# Side-chain choices in an antibody Fv against protocadherin beta-4

The target is a cadherin domain of human protocadherin beta-4: LTSSIPENAPETVVSIFRIRDRDSGENGKMICSIPDNLPFILKPTLKNFYTLVTERPLDRETSAEYNITIAVTDLGTPRLKTQQNITVQVSDVNDNAPAF

The starting Fv, with each chain numbered sequentially, is: VH: QVQLQESGPGLVKPSQTLSLTCSFSGFSSDDLLYIIGWIRQPSGKGLEWLAHIYMFGLPYYNPSLKSRLTISKDTSKNQVSLKITSVTAADTAVYFCARSESPQNYFDSWGQGTLVTVSS VL: DIQMTQSTSSLSASVGDRVTITCRASQSASSLLNWYQQKPGKAVKLLIYWIAKLQSGVPSRFSGSGSGTDYTLTISSLQQEDFATYFCQQYYSSTYTFGQGTKLEIK

Backbone model:
Amino acid sequence: LTSSIPENAPETVVSIFRIRDRDSGENGKMICSIPDNLPFILKPTLKNFYTLVTERPLDRETSAEYNITIAVTDLGTPRLKTQQNITVQVSDVNDNAPAF
Amino acid sequence: QVQLQESGPGLVKPSQTLSLTCSFSGFSSDDLLYIIGWIRQPSGKGLEWLAHIYMFGLPYYNPSLKSRLTISKDTSKNQVSLKITSVTAADTAVYFCARSESPQNYFDSWGQGTLVTVSS
Amino acid sequence: DIQMTQSTSSLSASVGDRVTITCRASQSASSLLNWYQQKPGKAVKLLIYWIAKLQSGVPSRFSGSGSGTDYTLTISSLQQEDFATYFCQQYYSSTYTFGQGTKLEIK
């Protein structure tokens, strides 16, 4: 449940989530979300799949790690909520630091 | 140990559909972030990415060729197939399949390649 | 569209030489820049990923560097088995783009 991505990488998929199809017409609809203010976006894709994607290149000096909670709400009857956590680590792609 | 092997027809006539199959082992099609891609190399030329597909089923295509390409997977057989319609002599090449993984997005394991010749 | 240019198509060197192969991206590139080796009759092999990281099993004489639009693959002491063609490759926006290749010939 941990993904590693190099800093400065362009938009890339870091995780994929499959959600269960409860098949109750509109009442079986699923909503997936992540917290605001993260440099990630959750995109629907194939039926019952979402991708977690970087929204912009990541900077390791800003944050070397993100802990992202994906909230899934099943709008069926009864309404159900679950969550899944993913850790995204930002790796340094340059082994040589500038010297003074 | 990751292994990939291409199979194809060897010879295809112009205007026909070229069908290729990549058989793989050493990783599971249940690992949804794994990717199988197809890359070709005309004789004496460089590498050209054609298409790739995630193990969960999402395909991507080289935009210059997209109208002629179809990539698909058969998870029960650990196989990925590529079809190229309306082939011409320009499609003569060695065809490779290779594994990638998101978010790494590099091809860490390659098949040996299979030659396909388009000739009357 | 990203284009990757390897301006040198062929390069000759002797065993023991330090060899540098260059690659230029048409746009300021990402960290997802990789290098591959292709020997006649052999499968293509990943050497360097994410600009500078060495793939497992690749000899330490291989190294990568670069930033922005300019990238290099360096072989610090050329060996007989390093006769091959070398390709750079960039991943961007769900596409993979390869350079034209640089053929390294050993005298």

All structures and binding effects described here come from computational prediction, not from experiment.

## The VH loops and the target's strands

The first round tests VH Y54→L, replacing a CDR-H2 tyrosine that rests against target I16. Predicted affinity decreases sharply, and no reliable bound pose emerges. Leucine is hydrophobic but probably lacks the reach and flat face of the ring. The starting design remains the parent sequence, on which mutations are made and judged.

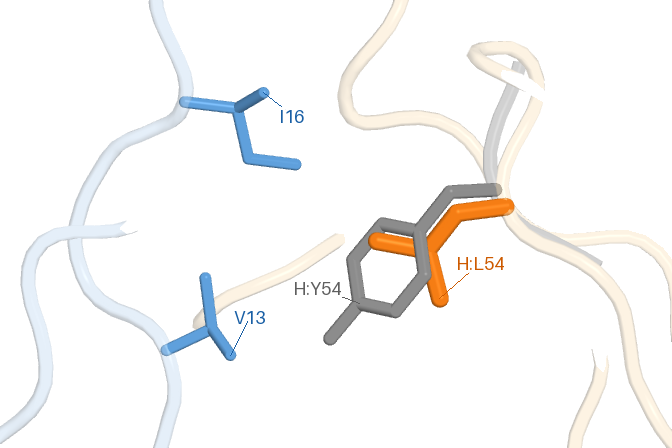
VH Y54→L beside target V13 and I16, with the old side chain gray, the new one orange and target residues blue. Dashes in these pictures mark polar contacts in a single prediction; some don't hold up in repeat predictions, and the text doesn't count them.

VH P103→G removes a CDR-H3 proline that lies against target I5 and V14. The result is a large decrease in predicted affinity, and the mutation is dropped. The complex cannot be modelled confidently, but glycine plausibly loosens the loop while offering no side chain to engage the target.

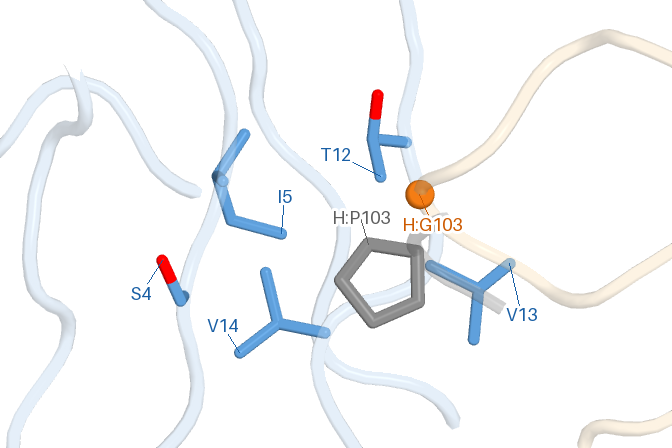
VH P103→G near target I5, V13 and V14.

## CDR-L1, CDR-L2 and the target's prolines

In CDR-L2, VL W50→Y shrinks the aromatic group covering target P6. Predicted affinity decreases, so tryptophan stays. Tyrosine still meets P6, and VL S93 gains a hydrogen bond to target E11, but VH loses packing against target V14, S15 and I16. This suggests that a local change shifts how the whole Fv sits.

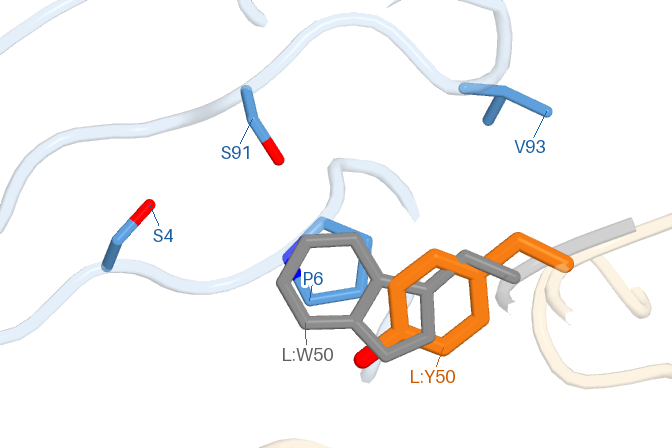
VL W50→Y with target S4, P6, S91 and V93.

The next round combines VL S31→M + VL Y91→K. The serine hydrogen-bonds to the backbone of target E7 and A9 and contacts P6 and V93, while the tyrosine only grazes target P10, E11 and T12. Predicted affinity decreases greatly, leaving no dependable pose, and both mutations are discarded. Lost hydrogen bonds, crowding or a poorly accommodated charge could each be responsible.

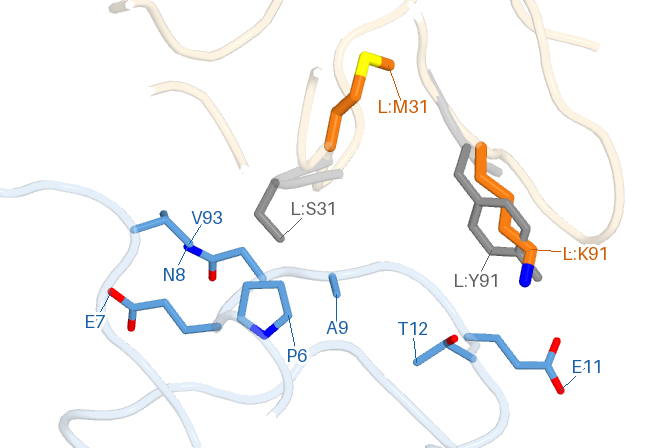
VL S31→M + VL Y91→K, overlaid on the parent pose near target E7, A9, E11 and T12.

VL S30→R lengthens a CDR-L1 side chain that touches target P10. Predicted affinity increases, and the mutation enters the parent sequence. Arginine keeps the P10 contact, extends to target N8 and P57, and hydrogen-bonds to N8. Its long stem and polar tip seem well matched to this mixture of proline rings and an amide.

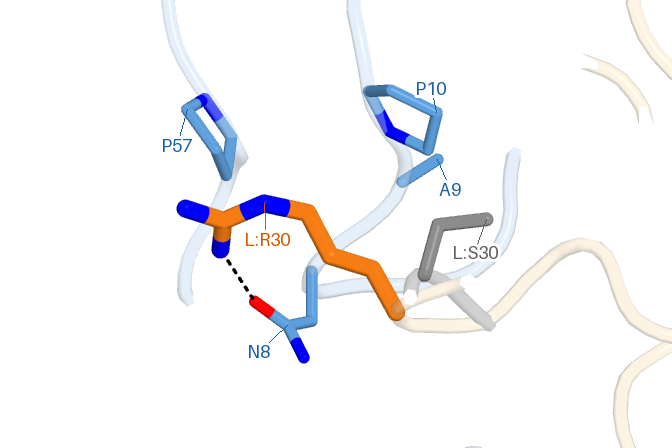
VL S30→R among target N8, P10 and P57.

## CDR-H2 and the VL backbone contacts

VH L58→T puts a smaller, polar residue where leucine meets target L46. Predicted affinity decreases, and leucine is retained. Threonine hydrogen-bonds to target T45, but VH F56 loses target L46 and VH Y54 loses target I16. The new bond apparently cannot repay the lost hydrophobic packing.

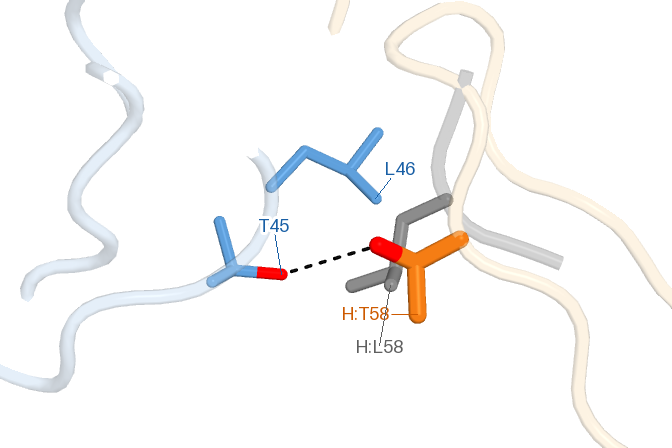
VH L58→T next to target T45 and L46.

VL S31→G removes the side chain that bonds to the backbone of target E7 and A9. A steep decrease in predicted affinity rules it out. Glycine merely brushes target V93, VL R30 lets go of target N8 and P57, and VL L32 leaves target P10, although VL S93 gains a bond to target E11. The serine probably anchors its neighbors in the loop.

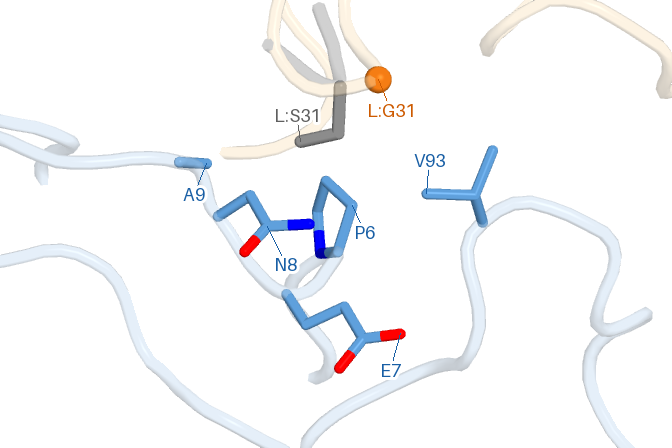
VL S31→G with target P6, E7, A9 and V93.

VH Y54→R + VL K53→N changes both the ring on target I16 and a lysine that hydrogen-bonds to the backbone of target D92. Predicted affinity decreases markedly, no credible complex is obtained, and the parent sequence stands. The earlier leucine result makes VH 54 a suspect, but this pair does not separate the two effects.

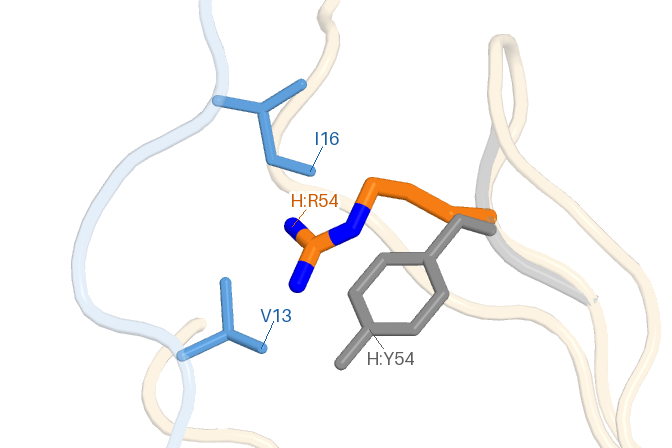
VH Y54→R, superimposed on the parent pose beside target V13 and I16.

VH F56→W enlarges a ring nestled among target I16, T45, L46 and F49. Predicted affinity decreases sharply, so phenylalanine stays. Tryptophan keeps these partners and adds target T51, while VH L32 reaches target I16. However, VH Y54 loses I16 and VL R30 loses target P57, suggesting that the extra bulk displaces other parts of the interface.

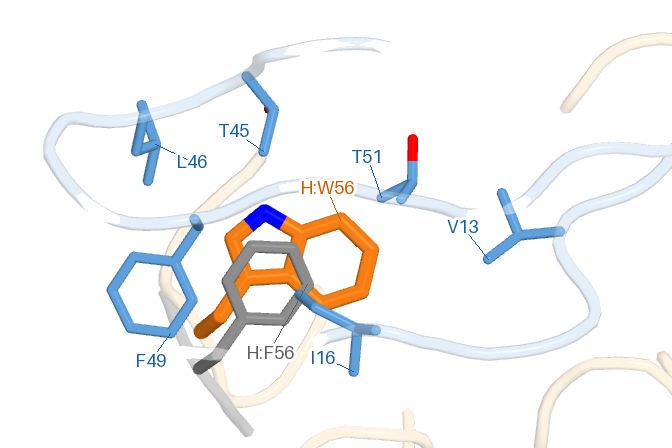
VH F56→W among target I16, T45, L46, F49 and T51.

## Around target T12 and the adjoining strands

VL L32→Y replaces a leucine lying against target A9 and P10. This round brings an increase in predicted affinity, and tyrosine joins VL R30 in the parent sequence. The ring spans target P6, A9, P10 and T12, and VH S102 gains a hydrogen bond to T12. A broad aromatic face probably covers this proline-rich loop more fully.

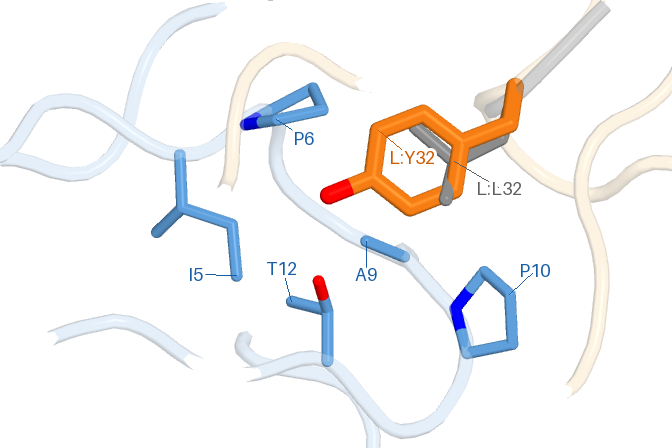
VL L32→Y against target P6, A9, P10 and T12.

VH P103→N exchanges the proline on target I5 and V14 for a small amide. Predicted affinity is essentially unchanged, and the parent sequence keeps proline. Asparagine hydrogen-bonds to target S3 and the backbone of S4, while target T12 bonds to VL Y32 instead of VH S102 and N105. These polar contacts, which a glycine has no side chain to supply, appear to offset the lost packing.

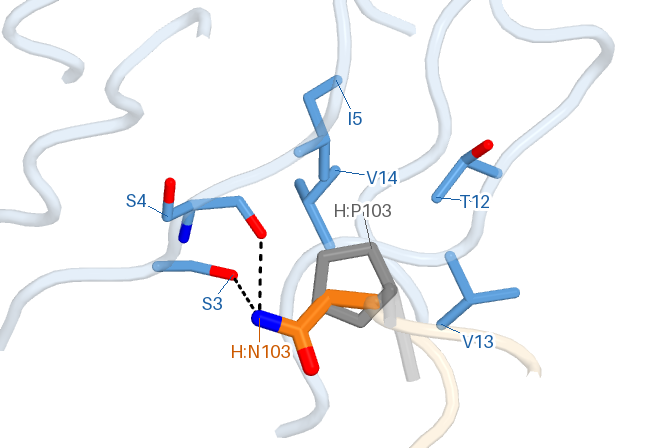
VH P103→N near target S3, S4, I5 and V14.

VH F56→Y + VH P103→Q adds a hydroxyl to the ring contacting target I16, L46 and F49, and replaces the proline on target I5 and V14. Predicted affinity decreases greatly, without a trustworthy pose, and neither mutation is kept. The hydroxyl may be costly to bury, or glutamine may be too long.

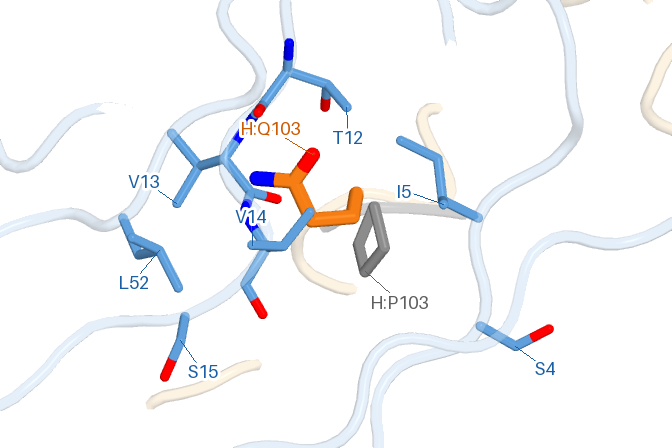
VH P103→Q, placed on the parent pose near target S4, I5 and V14.

VH L58→I + VH N105→Q alters the leucine on target L46 and an asparagine hydrogen-bonded to target T12. With predicted affinity about level, the pair is not adopted. Isoleucine preserves the hydrophobic L46 contact, though VH F56 loses target T45. Glutamine scarcely touches T12 and VH S102 loses its bond there, but VL Y32 and VH P103 engage that threonine, perhaps compensating.

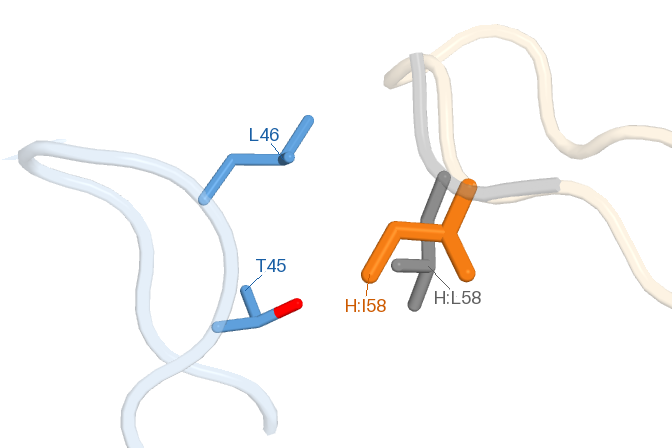
VH L58→I beside target T45 and L46.

VH F56→S + VH P103→I removes the ring from the patch around target F49 and puts a branched side chain where proline meets target I5 and V14. A large decrease in predicted affinity follows, and the pair is set aside. The pose is uncertain, so an emptied hydrophobic patch and a distorted CDR-H3 both remain possible causes.

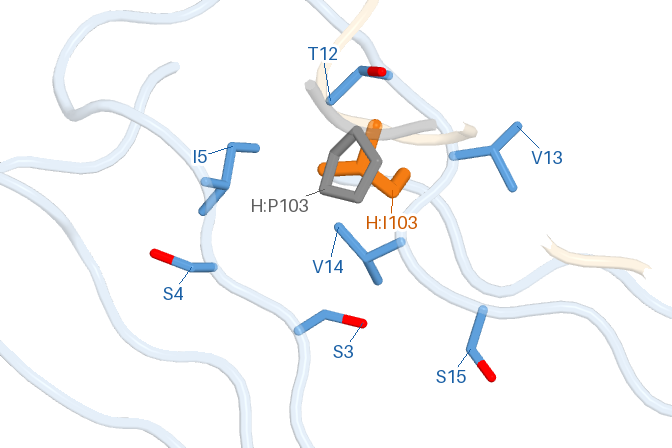
VH P103→I, overlaid on the parent pose with target S4, I5 and V14.

## CDR-L2 and the neighboring CDR-H3

VL W50→I substitutes an aliphatic side chain for the ring over target P6. Predicted affinity hardly moves, and tryptophan remains. Isoleucine contacts target P6 and V93, and VH Q104 bonds to the backbone of target S4, while VH S102 and VL S31 lose some packing. Since tyrosine fares worse, hydrophobic fit seems to matter more here than aromaticity.

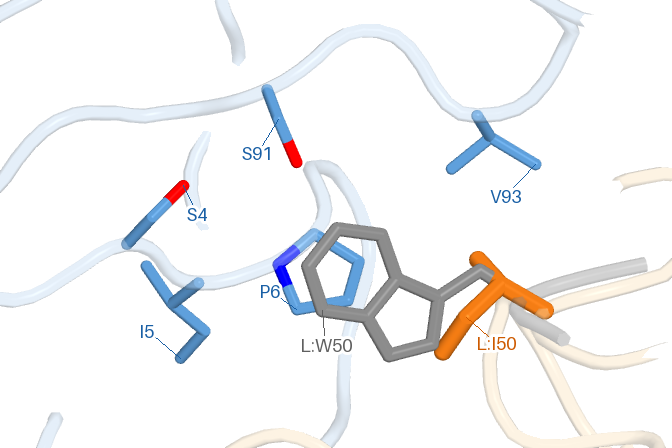
VL W50→I with target S4, P6 and V93.

VH D31→N + VH P103→N neutralizes a CDR-H1 aspartate that has no persistent target contact and again replaces the proline on target I5 and V14. Predicted affinity increases, and both mutations pass into the parent sequence. VH N103 bonds to target S3 and S4 as before, VL Y32 takes over bonding to target T12, and VL S31 loses its bond to target A9. Because VH P103→N alone is neutral, the gain appears to require VH N31. That residue makes no lasting contact either, so the contacts do not explain its effect.

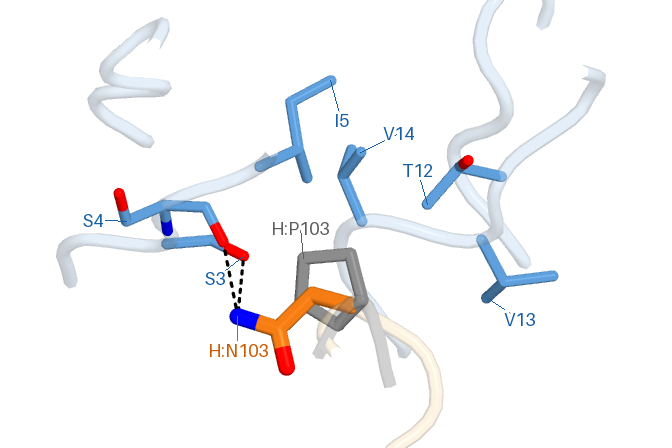
VH P103→N alongside target S3, S4, I5 and V14.

VH G57→R + VH S102→A changes a glycine that skims target L46 and a serine that touches target V13 and hydrogen-bonds to its backbone. Predicted affinity decreases steeply, no convincing pose is found, and the parent sequence is unchanged. Arginine may strain the CDR-H2 turn, and alanine lacks the serine hydroxyl, but neither effect is isolated.

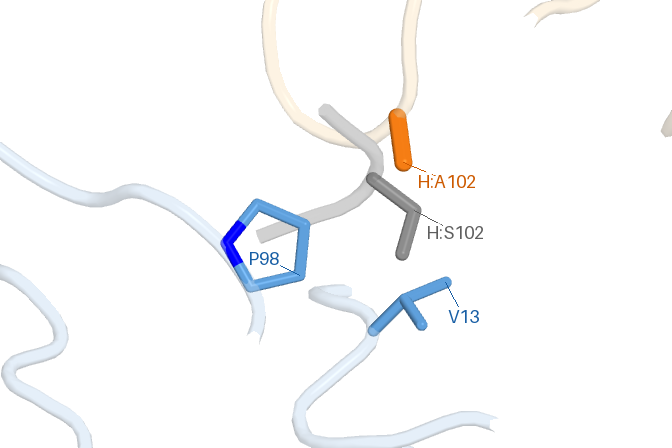
VH S102→A near target V13 and P98.

## The interface as a whole

The best design carries VH D31→N + VH P103→N + VL S30→R + VL L32→Y, and its predicted affinity is far above that of the start: VH: QVQLQESGPGLVKPSQTLSLTCSFSGFSSDNLLYIIGWIRQPSGKGLEWLAHIYMFGLPYYNPSLKSRLTISKDTSKNQVSLKITSVTAADTAVYFCARSESNQNYFDSWGQGTLVTVSS VL: DIQMTQSTSSLSASVGDRVTITCRASQSARSYLNWYQQKPGKAVKLLIYWIAKLQSGVPSRFSGSGSGTDYTLTISSLQQEDFATYFCQQYYSSTYTFGQGTKLEIK

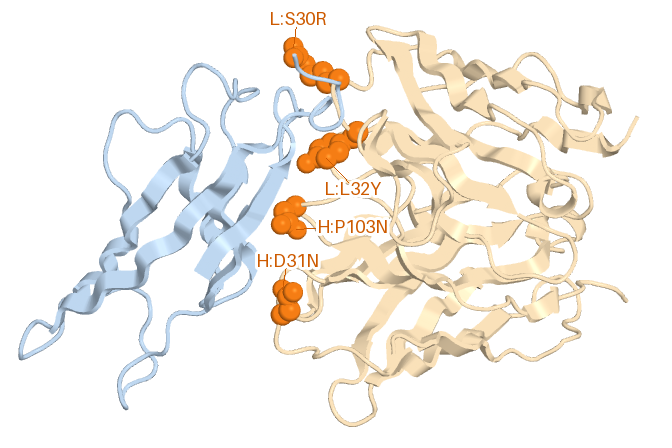
The final complex, with the target pale blue, the Fv pale orange and side chains that differ from the start as orange spheres.

On the patch formed by target I16, L46 and F49, the predictions favor closely fitted hydrophobic groups: tyrosine at VH 54, phenylalanine at VH 56, and leucine or perhaps isoleucine at VH 58. Along the neighboring target backbone they favor small hydrogen-bonding residues, with serine retained at VH 102 and asparagine at VH 103 when paired with VH N31.

From target P6 to T12, they favor a long arginine at VL 30, an anchoring serine at VL 31, a broad tyrosine at VL 32, and tryptophan or isoleucine at VL 50.

They argue against glycine at VL 31 or VH 103, leucine at VH 54, tryptophan at VH 56, threonine at VH 58 and tyrosine at VL 50. In these models, an added contact seldom helps if it disturbs the packing around target I16.